# Fitting an antibody to a bacterial anti-sigma factor antagonist

An isoleucine stood out from one helix of the target, a bacterial anti-sigma factor antagonist, placing a greasy side chain right beside a pair of negatively charged glutamates. The binder facing it was an antibody Fv, made of a heavy and a light variable domain. None of these antibodies was made or assayed, so every structure and binding effect here is a computed prediction.

Target sequence: MLTVKSRQHGTATVIEPSGRIDSTTAKEFEQLIAPPLVAGSHRLVVDLSGLEYISSAGLRVFLTAAKQCKSAGGALTLCSASDGVREVFEISGFSSLFGLHDSVEAAVKVFGEATA

Starting antibody: VH: EVQLQESGPSLVKPSQTLSLTCSVTGDSVTNHAWSWIRKFPGNKLEYMGYIGSSGSTYYHPSLKSRISITRDTSKNQYYLQLNSVTTEDTATYYCARIEDPYWGQGTSVTVSS VL: DIVLTQSPATLSVTPGDSVSLSCRASQSVYFLLHWYQQKSHESPRLLIKYTTELESGIPSRFSGSGSGTDFTLSINSVETEDFGMYFCQQTASKLLTFGGGTKLEIK

This is the structural model for those sequences.
Amino acid sequence: MLTVKSRQHGTATVIEPSGRIDSTTAKEFEQLIAPPLVAGSHRLVVDLSGLEYISSAGLRVFLTAAKQCKSAGGALTLCSASDGVREVFEISGFSSLFGLHDSVEAAVKVFGEATA
Amino acid sequence: EVQLQESGPSLVKPSQTLSLTCSVTGDSVTNHAWSWIRKFPGNKLEYMGYIGSSGSTYYHPSLKSRISITRDTSKNQYYLQLNSVTTEDTATYYCARIEDPYWGQGTSVTVSS
Amino acid sequence: DIVLTQSPATLSVTPGDSVSLSCRASQSVYFLLHWYQQKSHESPRLLIKYTTELESGIPSRFSGSGSGTDFTLSINSVETEDFGMYFCQQTASKLLTFGGGTKLEIK
Repeated sequence: MLTVKSRQHGTATVIEPSGRIDSTTAKEFEQLIAPPLVAGSHRLVVDLSGLEYISSAGLRVFLTAAKQCKSAGGALTLCSASDGVREVFEISGFSSLFGLHDSVEAAVKVFGEATA
Repeated sequence: EVQLQESGPSLVKPSQTLSLTCSVTGDSVTNHAWSWIRKFPGNKLEYMGYIGSSGSTYYHPSLKSRISITRDTSKNQYYLQLNSVTTEDTATYYCARIEDPYWGQGTSVTVSS
Repeated sequence: DIVLTQSPATLSVTPGDSVSLSCRASQSVYFLLHWYQQKSHESPRLLIKYTTELESGIPSRFSGSGSGTDFTLSINSVETEDFGMYFCQQTASKLLTFGGGTKLEIK
């Protein structure tokens, strides 16, 4: 199944999906990340450490969210992917497109956030 | 700027092993997925396989028994090894980064007695 | 294997013509379909990524459309430098595949 939590880290919102993102859960994932975007949180970090699996079917949700953030002057970046999840982002080109960082701390530096 | 350069023999005899090197500058071979692609006479492109940033590999099923893709991170190079070649392996071989792609110039390899 | 079938195999046109090249996938590749151009003695050059996104430096006469299994590359007012091979490529599976190509040649 899929769950998504979010928390604030300075001016950035950290999105924490857990479980699987595939053709059967992609719409649910889109709905679960919508509240921060509607509320105007456009500096997003997606912490992938709880994500067990992602398929190509789910990738459009990331692209759409990233475009929303960019148009509002922010960005979406990624961190903490397992090797298998990282591979999906690599072959699709999303690791270059968003940045794929080793940790939340490294990812928030895109926005100039202190990690101390 | 990212640049890729293939190197290796232009002629290999049947049953031998084809070994090619891709030298990468402007990026690290540990940062992306790096691939080998070949173009046959007749302009057909075949994706042979890749080595991901973690070092994990994936190979075309038809080549799986005789292909190896490896890397040397200290030299910033990755390699193709294709065992037991036949004349059907005659092609132009390219190395390429999968995402935000950069391609080498290609190297022509002929398999002939 | 995701098979990409390109048509026509050869397209003969006069500079100034507008053309469409077809790519059909054996199963859904969603939006993960890309277009390359390859001229004689050159490496493939990315034109369109993610179905519709024009790569930086590519003229606006190129455009892409489609989704799922049916995709089109359009060239509005072909110029002499556009002749060559065109390939579609999918990145929806670990086994990346290319279409068989369409040769665009001068009539």

Heavy- and light-chain residues carry the prefixes H: and L:, while target residues have none. Numbering runs sequentially along each chain.

In the starting model, the heavy chain covered that isoleucine, I91, its acidic neighbors E87 and E90, and the turn through G93 toward S96. The light chain lay along a second helix, from S56 to K67, and also reached E87, S92 and F94. Each variant was built on the best design so far, called the current lead, and compared with it.

## Around I91 and the neighboring helix

The first variant paired H:Y50G with H:I98K, and predicted binding deteriorated sharply. H:Y50, in CDR-H2, had hydrogen-bonded to E87 and rested against both E87 and I91, while H:I98, in CDR-H3, had also leaned on I91. The variant could not be placed reliably on the target. Removing a ring and setting a charge beside a hydrophobic side chain were both plausible causes.

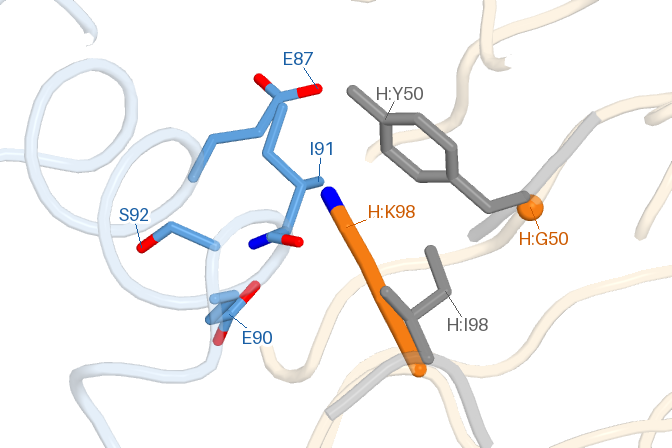
H:I98K and H:Y50G are laid onto the earlier pose near E87, E90, I91 and S92, with old side chains gray, new ones orange and target residues blue. The close-ups each come from a single predicted structure, whose polar contacts are dashed; the description keeps to bonds found in a majority of the models.

Swapped into the current lead, H:Y50F and L:L96F impaired modelled binding. Without its hydroxyl, H:F50 kept I91 but let go of E87. L:F96, in CDR-L3, gained a contact with I91, and H:A33 met E90. The lost hydrogen bond may have outweighed this extra packing, especially as H:E99 now sat close to the like charge of E90.

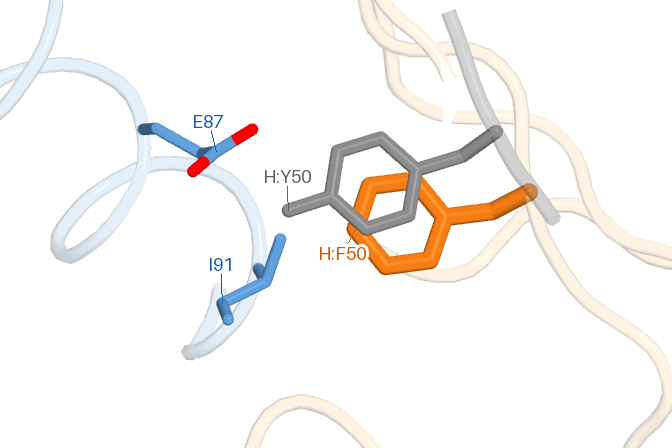
H:Y50F is shown with target residues E87 and I91.

With L:F31Y and L:E53M present, computed binding appeared essentially unaffected, and neither was kept. In CDR-L1, L:F31 had lain against L59, R60, L63 and F94, whereas tyrosine reached only R60 and L63. In CDR-L2, methionine gave up the salt bridge from L:E53 to K67 and merely grazed L97. H:H32 also lost its hydrogen bond to S96. Gains elsewhere may have compensated: L:L32 met F94, while L:Y50 touched L97 and bonded to the G93 backbone.

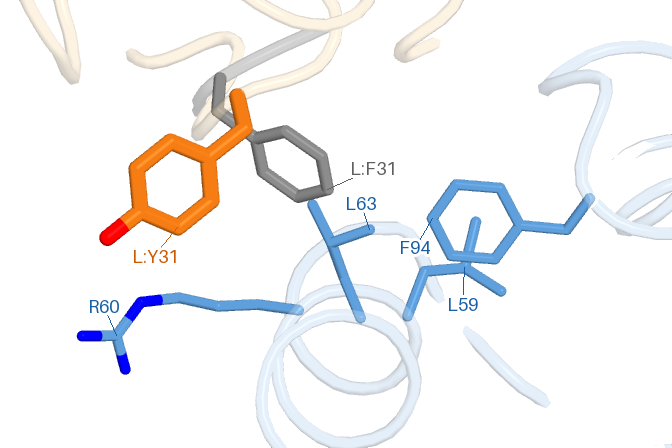
L:F31Y is shown with L59, R60, L63 and F94.

## CDR-H3 and the turn at G93

Relative to the current lead, H:Y58L with H:I98W greatly weakened the predicted association. H:Y58, in CDR-H2, had only brushed E87, but H:I98 had sat directly against I91. No dependable model of the complex emerged. Tryptophan may have been too bulky for the isoleucine's place, though the effects of the mutations could not be separated.

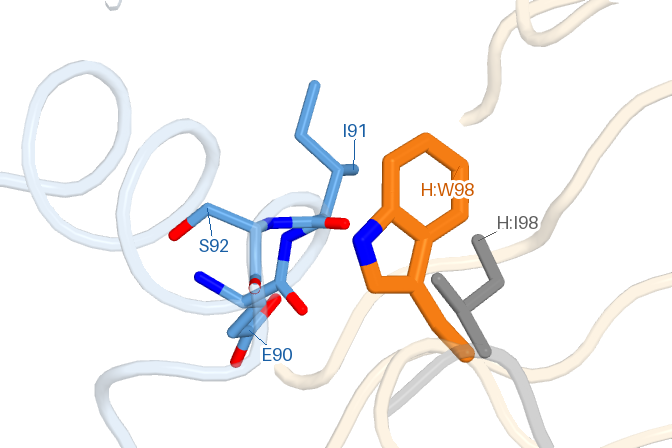
H:I98W is laid onto the earlier pose beside E90, I91 and S92.

The takeaway for H:E99F with L:Y50K was a steep fall in expected binding. H:E99 had nestled against E90, G93 and S96, hydrogen-bonding to S95 and to the side chain and backbone of S96. L:Y50, in CDR-L2, had bonded to the S92 backbone and covered S92 and F94. The new arrangement was uncertain, but phenylalanine cannot reproduce a carboxylate's hydrogen bonds, and lysine lacks tyrosine's flat packing face.

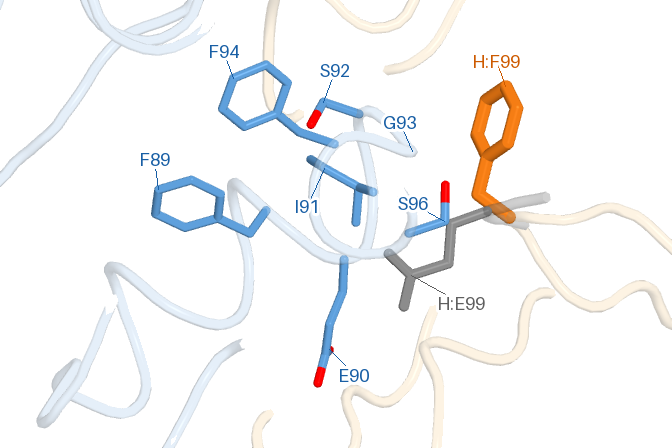
H:E99F is shown with the target stretch from F89 to F94, plus S96.

## The acidic face of the helix

Introducing H:S53D and H:S54D severely impaired predicted binding. In CDR-H2, H:S53 had hydrogen-bonded to E90 through its backbone and side chain, and H:S54 had rested on D83. The variant had no trustworthy pose. Charge repulsion was the likely problem, since the mutations put carboxylates opposite an already acidic surface.

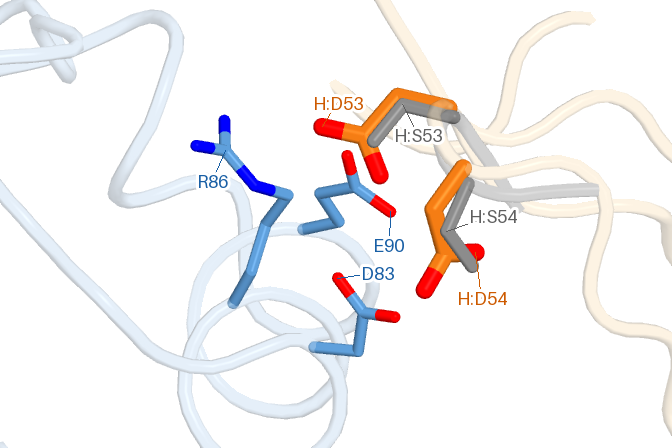
H:S53D and H:S54D are laid onto the earlier pose near D83, R86 and E90.

In the presence of L:F31Y and L:K94L, modelled binding appeared greatly diminished. L:F31 had covered the patch around R60 and L63, and L:K94, in CDR-L3, had formed a salt bridge with E87. The new contacts could not be established. Because L:F31Y had been tolerated in another pairing, suspicion fell on the loss of the lysine.

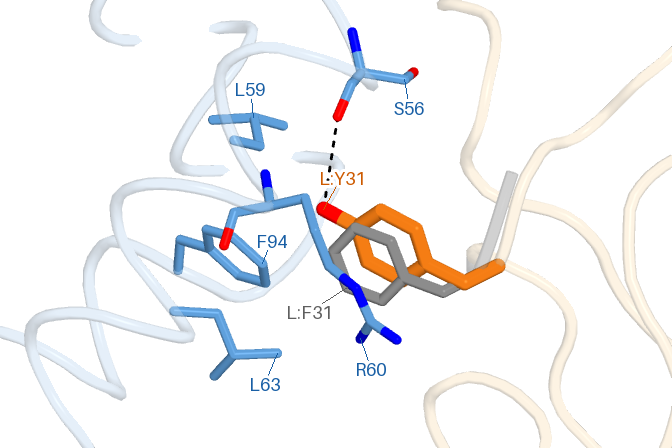
L:F31Y is shown with S56, L59, R60, L63 and F94.

Compared with the current lead, L:K94R and L:L95N left the predicted association about the same and were not adopted. Arginine preserved the salt bridge to E87, and neither L:L95 nor L:N95 made lasting contact with the target. This suggested that positive charge mattered more than exact shape at L:K94.

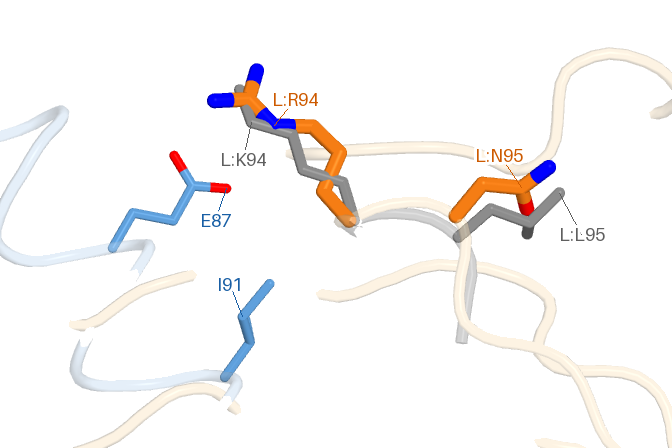
L:K94R and L:L95N are shown with E87 and I91.

## CDR-H2 and the light-chain loops

For H:Y50Q with L:T91L, the computed result was much poorer binding. Glutamine removed the ring that had lain against E87 and I91, while leucine replaced a CDR-L3 threonine that only skimmed S56, I91 and S92. Without a credible pose the cause stayed open, although a flexible amide may have been a poor substitute for tyrosine.

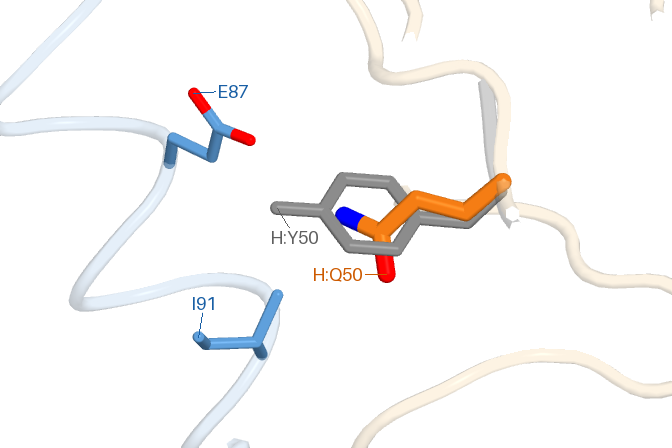
H:Y50Q is laid onto the earlier pose beside E87 and I91.

Placed in the current lead, H:Y50V and L:L32S badly impaired expected binding. Valine offered neither the reach nor the hydroxyl of H:Y50, and serine shortened a CDR-L1 side chain that had touched S56. Again the complex could not be modelled with confidence. Every replacement of H:Y50 had now fared poorly, though always alongside another mutation.

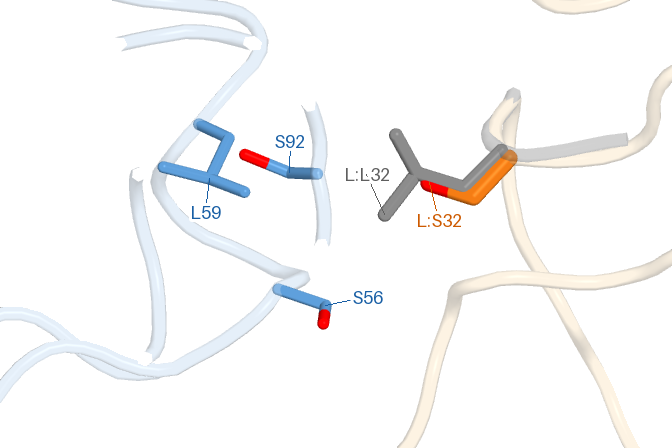
L:L32S is laid onto the earlier pose near S56, L59 and S92.

With H:G52N and L:Y30V in place, predicted binding appeared enhanced, and this variant became the current lead. H:G52, in CDR-H2, had hardly reached E90, whereas asparagine supplied a side chain that hydrogen-bonded to E87. In CDR-L1, valine kept the tyrosine's contact with S56 but not with A57. Hydrogen bonds from H:H32 to S96 and from the L:A92 backbone to S56 disappeared. Filling the space beside E87 may have repaid those losses, or the smaller light-chain residue may have helped.

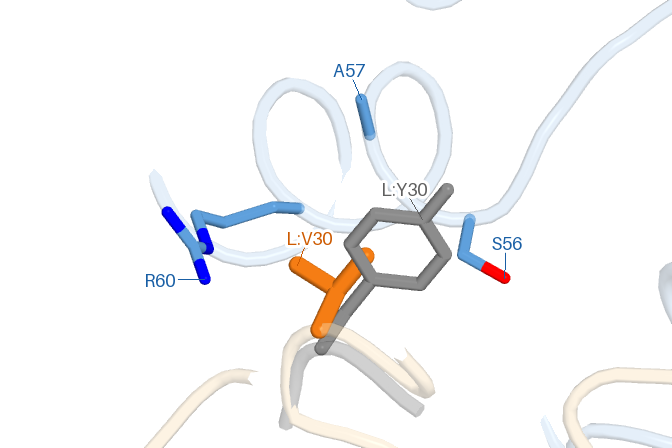
L:Y30V is shown with S56, A57 and R60.

Relative to that new lead, H:N52R and L:E53M weakened the modelled association and were dropped. Arginine lay against E87 and formed a salt bridge with it, but H:Y50 lost its hold on E87 and L:K94 lost its own salt bridge there. Methionine again traded the ion pair with K67 for a faint touch on L97. The arginine seemed to displace the glutamate's existing partners, a reminder that a new salt bridge need not be a net gain.

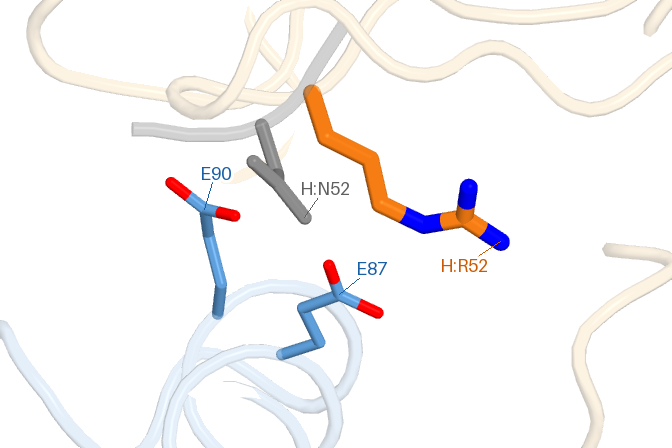
H:N52R is shown with E87 and E90.

The takeaway for H:N52F with L:F31V was improved predicted binding, and both were carried forward into the current lead. H:F52 exchanged the asparagine's hydrogen bond for broad packing across E87, E90 and I91. L:V31 kept R60 but released L59, L63 and F94. Meanwhile H:H32 regained its bond to S96, and H:Y50 lost its contacts with E87 and I91.

The new ring may have taken over the tyrosine's role, covering the isoleucine and the carbon stems of the glutamates. Even charged side chains offer such nonpolar surface. Still, neither mutation was tried alone, so the credit belonged to the pair.

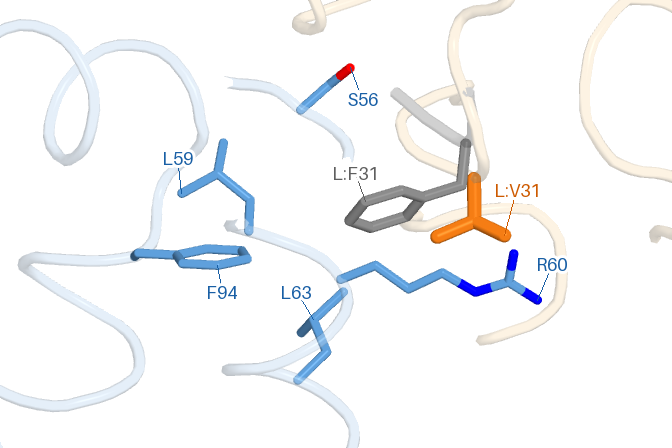
L:F31V is shown with S56, L59, R60, L63 and F94.

## CDR-L3 and CDR-H3 at I91

Swapped into the current lead, L:V31I and L:T91M did not appreciably alter computed binding, so the lead stood. Isoleucine rested on R60 just as valine had. L:T91 by now lay against I91, and methionine kept that contact while extending to S92. There seemed to be room for these larger side chains but little reward for filling it.

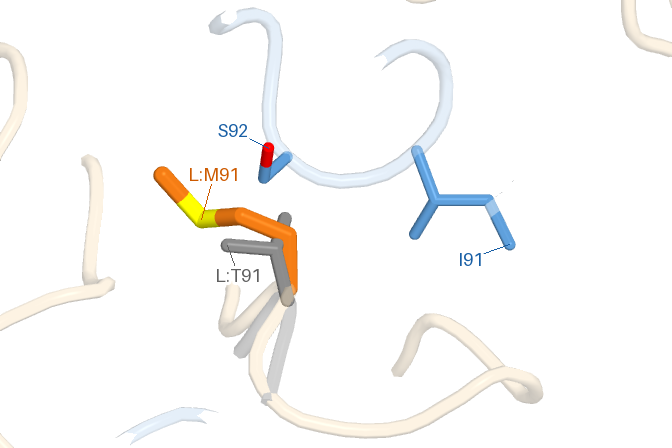
L:T91M is shown with I91 and S92.

In the presence of H:I98L and L:L96W, expected binding appeared drastically reduced. Both original residues had pressed against I91 in the current lead, and the variant yielded no convincing pose. Since both replacements were hydrophobic, shape was the likelier problem: leucine branches differently from isoleucine, and tryptophan needs far more room than leucine.

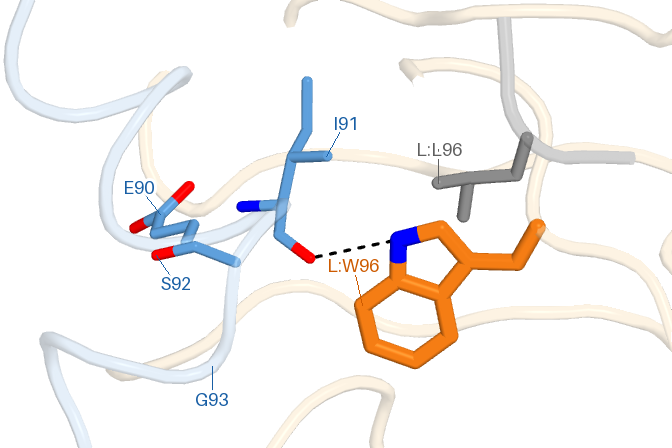
L:L96W is shown with E90, I91, S92 and G93.

## The serines at S96 and S56

Against the current lead, H:F52Y with H:E99Y weakened the predicted association. H:Y52 held on to E87 and I91 but lost E90. H:Y99 still lay against G93 and S96, yet gave up the glutamate's packing with E90 and its hydrogen bonds to S95 and S96. L:T91 also slipped off I91. Losing the polar network was a plausible cost, although the added hydroxyl on H:Y52 may have contributed.

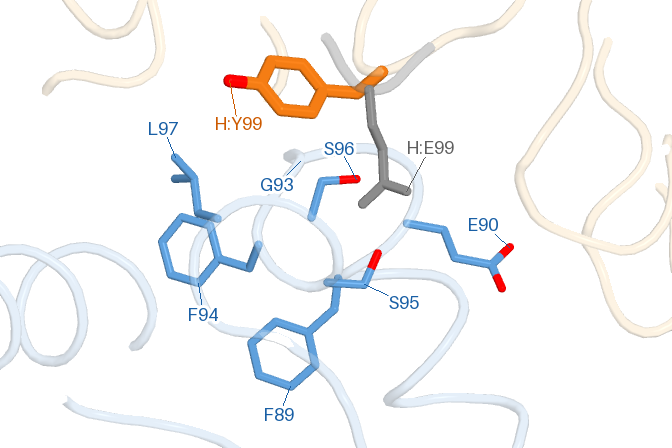
H:E99Y is shown with F89, E90 and the stretch from G93 to L97.

For H:A33G with L:V30L, modelled binding deteriorated. In CDR-H1, glycine only grazed E90, as alanine had. L:L30 kept S56 but touched A57 in place of R60, and H:S56 gained a hydrogen bond to E87. These contacts did not clearly explain the decline.

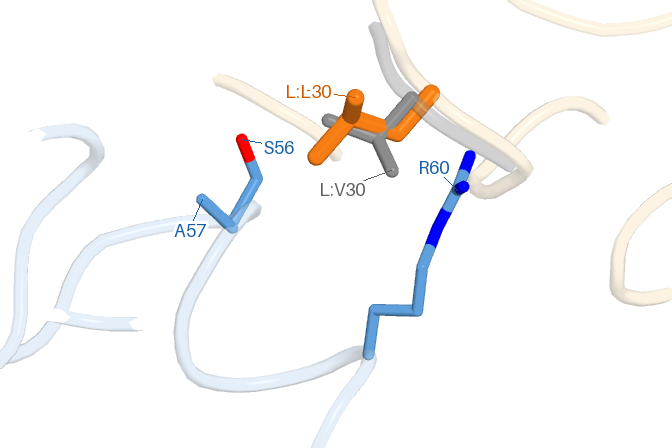
L:V30L is shown with target residues S56, A57 and R60.

Added to the current lead, H:E99H and L:V31I impaired predicted binding. Histidine retained only the contact with G93, losing E90 and the hydrogen bonds to S95 and S96. L:I31 touched L63 where valine had touched R60. As L:V31I had been tolerated in an earlier pairing, the missing glutamate was the more likely cause.

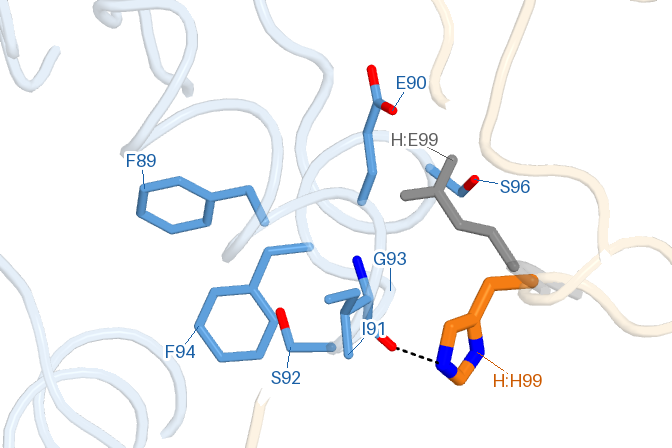
H:E99H is shown with the stretch from F89 to F94, plus S96.

## What this target wants from a binder

The best design was the variant that introduced H:N52F and L:F31V. It differed from the start by H:G52F, L:Y30V and L:F31V, had a confidently modelled interface, and was predicted to bind far better.

Final antibody: VH: EVQLQESGPSLVKPSQTLSLTCSVTGDSVTNHAWSWIRKFPGNKLEYMGYIFSSGSTYYHPSLKSRISITRDTSKNQYYLQLNSVTTEDTATYYCARIEDPYWGQGTSVTVSS VL: DIVLTQSPATLSVTPGDSVSLSCRASQSVVVLLHWYQQKSHESPRLLIKYTTELESGIPSRFSGSGSGTDFTLSINSVETEDFGMYFCQQTASKLLTFGGGTKLEIK

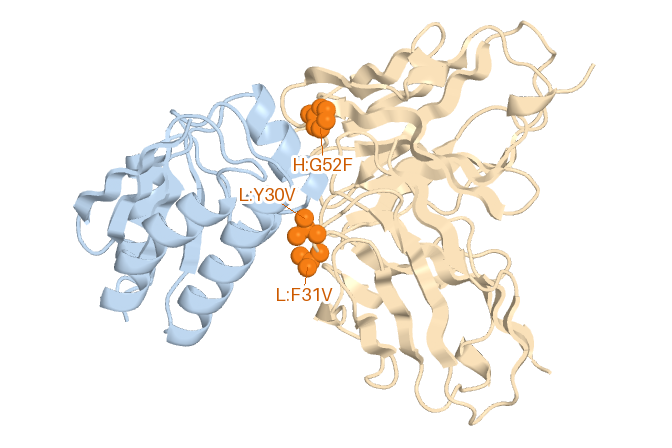
The whole final complex is shown with the target pale blue, the binder pale orange and the side chains that differ from the start as orange spheres.

The predictions favored a close-fitting, largely nonpolar collar around I91, formed by H:F52, H:I98, L:T91, L:K94 and L:L96, with the phenylalanine also spanning E87 and E90. Around it they favored well-placed hydrogen bonds: H:S53 to E90, L:Y50 to the S92 backbone, H:H32 to S96, and the carboxylate of H:E99 to S95 and S96. Along the second helix, the preferred design used compact valines, L:V30 and L:V31, near R60, with L:L32 against S56 and L59.

Because mutations always came in pairs, the warnings are inferences. The predictions argued against acidic residues facing D83 and E90, against aromatic replacements for H:E99, and against changing H:I98 or enlarging L:L96. They also favored keeping a positive side chain at L:K94 and leaving H:Y50 as tyrosine, although both were probed only before H:F52 arrived.